The starting design is a 118-residue nanobody directed at the molybdopterin synthase sulfur carrier subunit from Chloroflexota.

Target: MPTLFIPIEMRKLTNGAKSIEVAGITLRDAVSELNGLFPGIQDEIFSGTRIRPGLAAVIDGEQTVEGPRAKLKINSEVHFLKPISGGC

Starting design: QVQLQESGGGLVQAGGSLRLSCAASGTISSDDIYGWYRQAPGKEREFVATINSDRRTGYADSVKGRFTISRDNAKNTVYLQMNSLKPEDTAVYYCAVLLLSQGLERYWGQGTQVTVSS

Numbering is sequential along each chain, with no antibody scheme applied. All structures and binding changes here are computational predictions, not observations.

The nanobody lies against a helical stretch of the target and its neighboring loops. In the framework, Y37 hydrogen-bonds to target E33, F47 pairs backbone to backbone with target A23, and D61 forms a salt bridge with target R28. The binder's I33, T50 and L98 gather around target L37, while N52 and R56 rest on target P39 and L104 on target A17 and F38. Each round alters the parent, the best design up to that point.

## Round 1: Positions 56 and 58

With R56→L and G58→E in CDR2, the binder is predicted to be looser than the parent. R56 lay against target P39, and G58 grazed target S32 and G36. The variant cannot be placed reliably, so its contacts offer no explanation, and it is set aside.

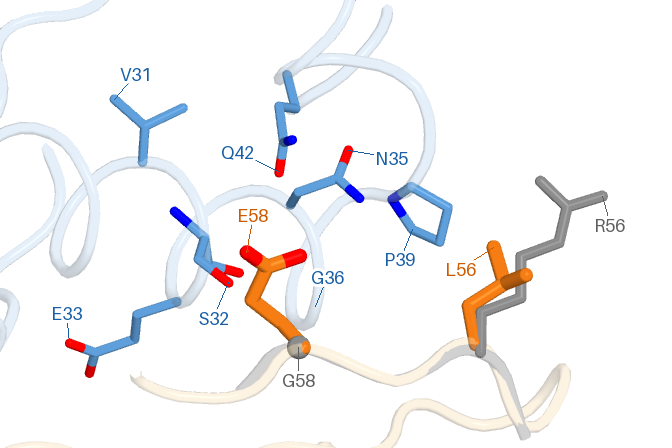
R56→L and G58→E, overlaid on the parent's pose near target S32, G36 and P39, with old side chains gray, new ones orange and target residues blue. These views use one predicted model apiece and draw its polar contacts as dashes; the text counts only contacts that most of the models share.

## Round 2: Positions 33 and 52

Modelling places I33→N with N52→R below the parent. Again no dependable pose emerges. The parent's I33, in CDR1, covers target L37, and its N52 meets target P39. A polar amide and a charged arginine may be poor partners for these nonpolar side chains.

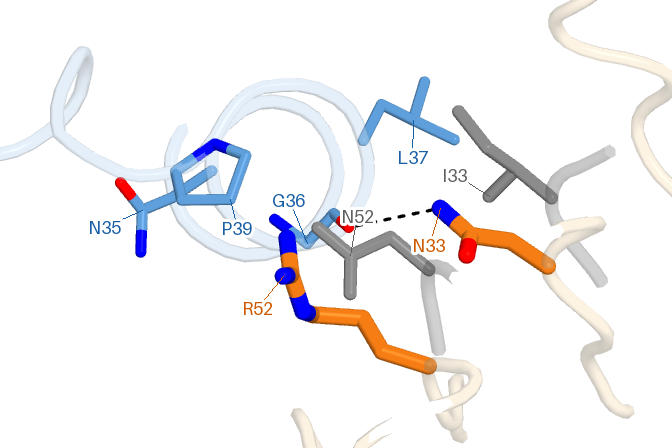
I33→N and N52→R near target G36, L37 and P39.

## Round 3: Positions 33 and 56

Against the parent, the I33→D and R56→L variant loses on predicted affinity. Its placement is uncertain, leaving the contacts with target L37 and P39 unresolved. A carboxylate beside leucine could be costly to desolvate, although L56 also appeared in the first unfavorable pair.

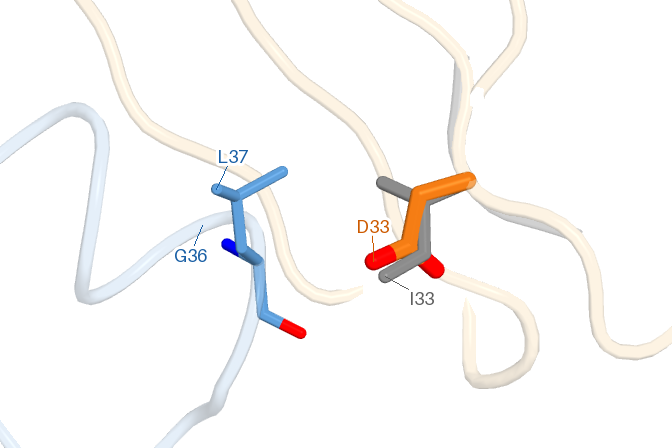
I33→D, overlaid on the parent's pose beside target G36 and L37.

## Round 4: Positions 56 and 58

With R56→Y and G58→H, modelled engagement with the target remains about steady. Y56 keeps the contact with target P39, and H58 reaches further than glycine, hydrogen-bonding to target S32 and lying against G36. However, binder F47 loses target A23, and binder E44 loses target I74. Local gains seem to be offset in the framework, and the parent stands.

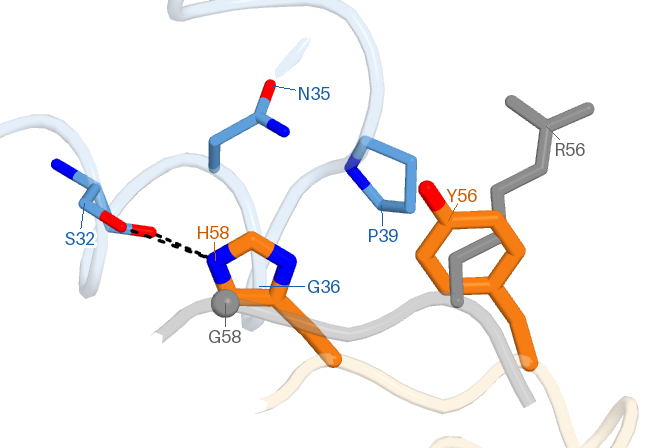
R56→Y and G58→H with target S32, N35, G36 and P39.

## Round 5: Positions 52 and 104

Binding after N52→I and L104→I is predicted to be weaker. The original residues touch target P39 and, from CDR3, target A17 and F38. Both replacements branch close to the backbone and may fit less easily, but there is no trustworthy pose to test this idea.

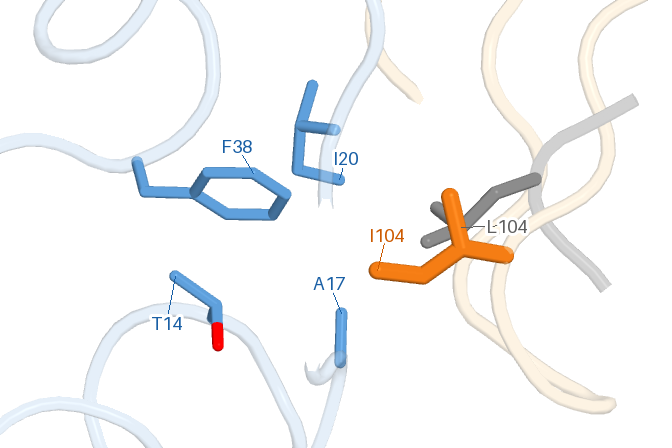
L104→I among target T14, A17, I20 and F38.

## Round 6: Positions 56 and 59

Carrying R56→Q and Y59→H, the binder is expected to be on par with the parent, which is retained. Q56 rests on target P39 as arginine did, suggesting that this contact needs no positive charge. Binder residue 59 bonds to target S32 through its main chain, which histidine supplies just as tyrosine does.

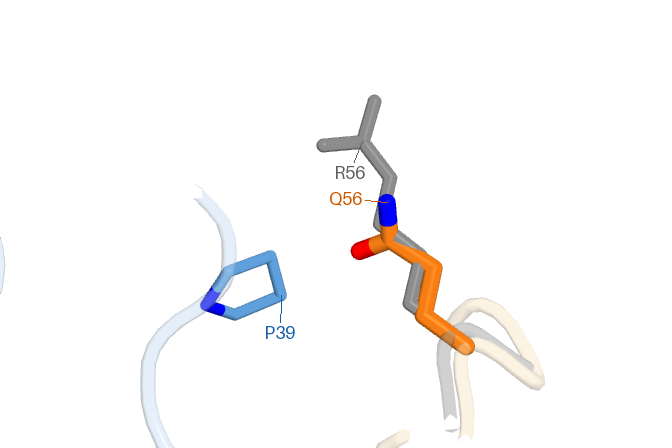
R56→Q beside target P39.

## Round 7: Positions 56 and 58

The prediction puts R56→H with G58→A far above the parent. H56 preserves the contact with target P39 and adds a hydrogen bond to target N35, a dual role suited to a flat, polar ring. A58, like glycine, only brushes target S32 and G36, though its methyl group may steady the backbone. The two effects cannot be separated, and both substitutions enter the new parent.

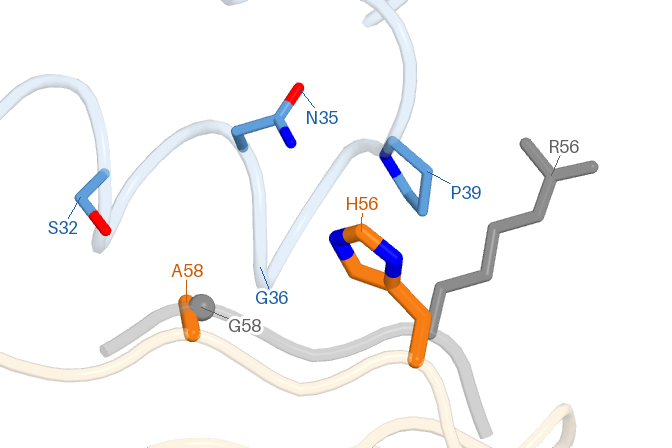
R56→H and G58→A with target S32, N35, G36 and P39.

## Round 8: Positions 33 and 106

Relative to this parent, I33→G with R106→N gives up predicted affinity. Glycine hardly reaches target L37, and N106 in CDR3 loses arginine's hydrogen bond to the backbone of target E21. Binder T50 and N52 close in on L37, apparently without compensating for the two shortened side chains.

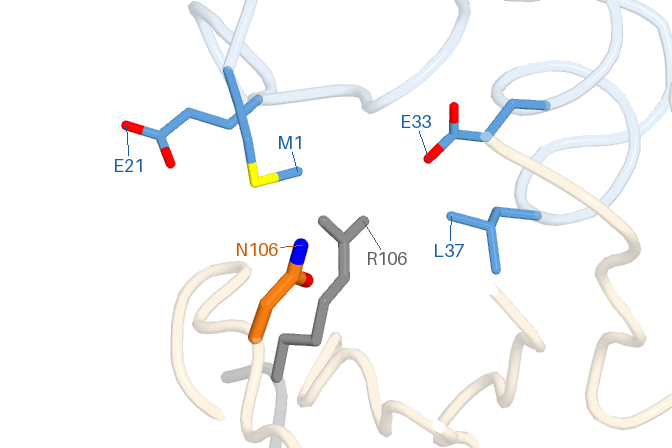
R106→N with target M1, E21, E33 and L37.

## Round 9: Positions 104 and 105

With L104→N and E105→K, computed engagement intensifies. N104 retains leucine's contact with target F38 and adds hydrogen bonds to target N15 and the backbone of T14. The main chain of binder L100 also bonds to N15. An amide plausibly suits this polar loop, while residue 105 makes no lasting contact in either form, though its charge reversal could still contribute. Both substitutions are carried forward.

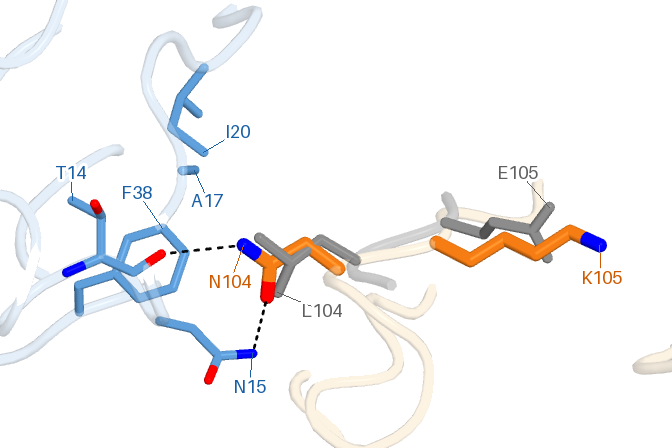
L104→N and E105→K near target T14, N15, A17, I20 and F38.

## Round 10: Positions 59 and 100

Modelled binding after Y59→H and L100→A is weaker. H59 makes a main-chain bond to target S32, and binder R106 gains a salt bridge with target E33. However, A100 leaves target N15, and binder N104 loses both its hydrogen bonds. Since H59 was tolerated in round 6, the likelier cause is that leucine helps hold CDR3 in place.

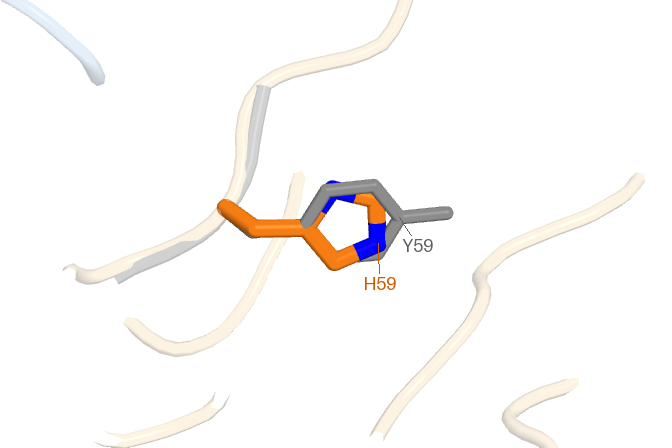
Y59→H, with no target residue close enough to be drawn.

## Round 11: Positions 58 and 100

A58→Y with L100→H yields a binder predicted to be far looser than the parent. Y58 engages target N35 and G36, and H100 keeps the bond to target N15 while adding L37 and F38. Binder H56 loses target P39, perhaps crowded by the tyrosine, but the contacts alone do not explain so large a decline.

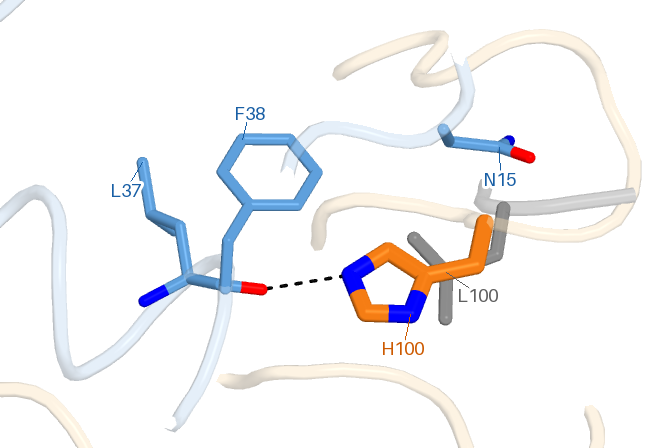
L100→H with target N15, L37 and F38.

## Round 12: Positions 33 and 59

Computation ranks I33→G with Y59→F below the parent. F59 skims target S32 much as the parent's tyrosine does, whereas G33 again largely uncovers target L37. Further away, binder N104 loses target N15 and F38, and binder E46 loses target I25. The recurring glycine is the stronger suspect, though it is never tested alone.

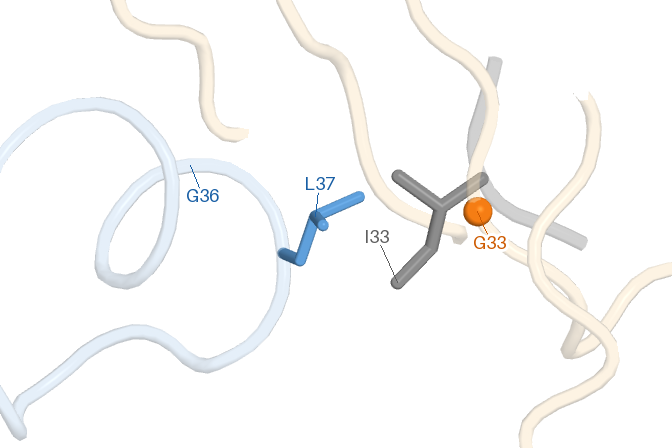
I33→G beside target G36 and L37.

## Round 13: Positions 58 and 104

Against the parent, A58→N with N104→V loses heavily on predicted affinity. Valine cannot make the side-chain hydrogen bonds to target T14 and N15, and touches only A17. N58 bonds to target S32, but binder F47 separates from target A23, as it did with H58. Bonding to S32 from this position may therefore come at the framework's expense.

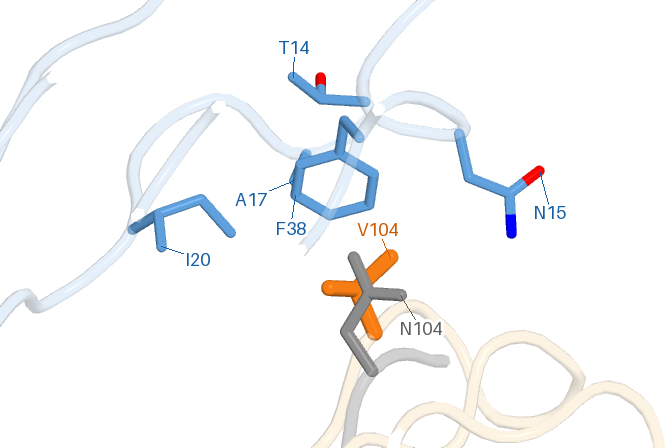
N104→V among target T14, N15, A17, I20 and F38.

## Round 14: Positions 98 and 104

The L98→I and N104→S variant's predicted engagement holds roughly steady, so the parent stays. I98 keeps target L37 but releases F38, which binder L100 picks up. S104 rests against target I20, and the CDR3 bonds to target T14 and N15 disappear. New packing may compensate, suggesting that those bonds are not indispensable.

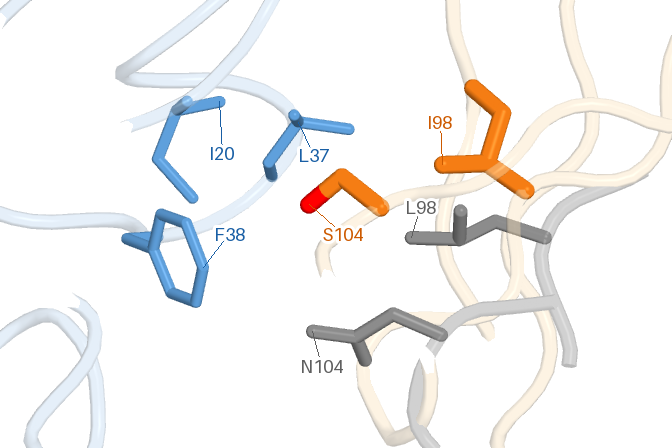
L98→I and N104→S near target I20, L37 and F38, with the parent laid onto the new pose.

## Round 15: Positions 54 and 98

Binding after D54→Y and L98→M is computed to be stronger, and the variant becomes the parent. Y54 in CDR2 lightly touches target P39, where aspartate had no persistent contact, and M98 keeps target L37 while losing F38. These contacts do not readily explain the gain. Flexible methionine may fit L37 better, or removing the aspartate's charge may help.

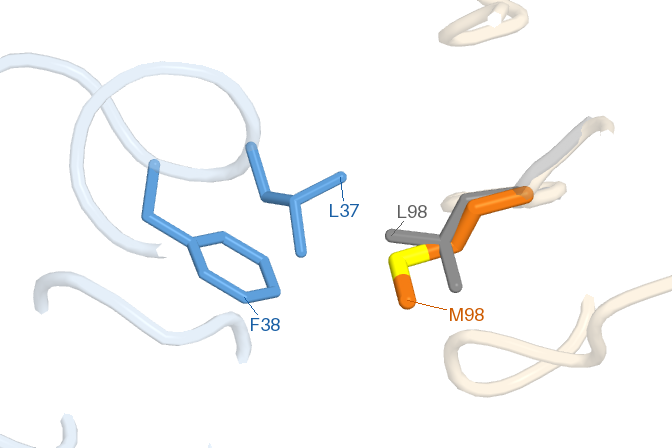
L98→M beside target L37 and F38.

## Round 16: Positions 59 and 104

With Y59→G and N104→G, the binder is expected to be far looser than the parent. G104 abandons target T14, N15 and F38, and binder L100 loses its bond to N15. G59 loses the main-chain bond to target S32. The two glycines remove packing surface and probably make both loops more mobile.

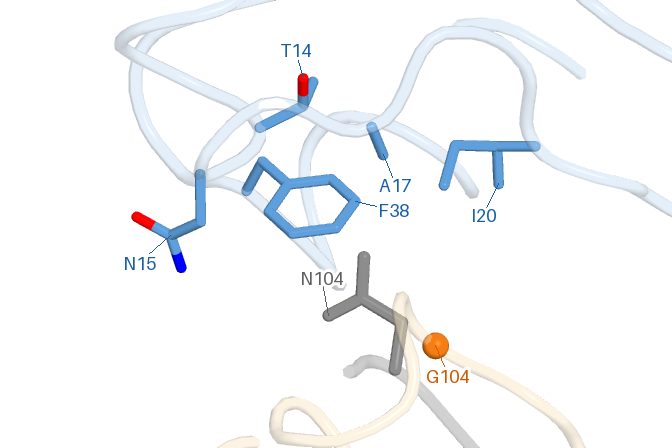
N104→G with target T14, N15, A17, I20 and F38.

## The resulting design

The best design comes from round 15 and combines D54→Y, R56→H, G58→A, L98→M, L104→N and E105→K. Its interface is modelled with confidence, and it is predicted to bind far better than the starting design.

Final design: QVQLQESGGGLVQAGGSLRLSCAASGTISSDDIYGWYRQAPGKEREFVATINSYRHTAYADSVKGRFTISRDNAKNTVYLQMNSLKPEDTAVYYCAVMLLSQGNKRYWGQGTQVTVSS

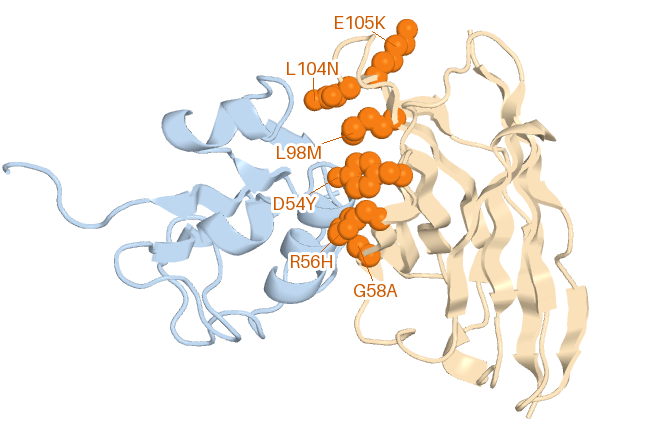
The final complex, with the target pale blue, the binder pale orange and side chains that differ from the start as orange spheres.

Because substitutions come in pairs, preferences at single positions remain inferences. The predictions favor keeping the framework contacts, with Y37 on target E33, F47 on target A23 and D61 on target R28, together with the bond from R106 to target E21. Target L37 is best covered by hydrophobic side chains, here I33 and M98. In CDR2, the preferred combination is histidine at 56 against target P39 and a small alanine at 58, although the H56 bond to target N35 is absent from the final model. Position 59 appears to accept tyrosine or histidine. In CDR3, L100 and the polar N104 engage the target loop at T14 and N15, with serine a possible alternative at 104.

The predictions discourage polar residues or glycine at 33, leucine at 56, alanine or histidine at 100, and glycine, valine or isoleucine at 104. Residues larger than alanine at 58 bring no predicted gain, even when they add hydrogen bonds to the target.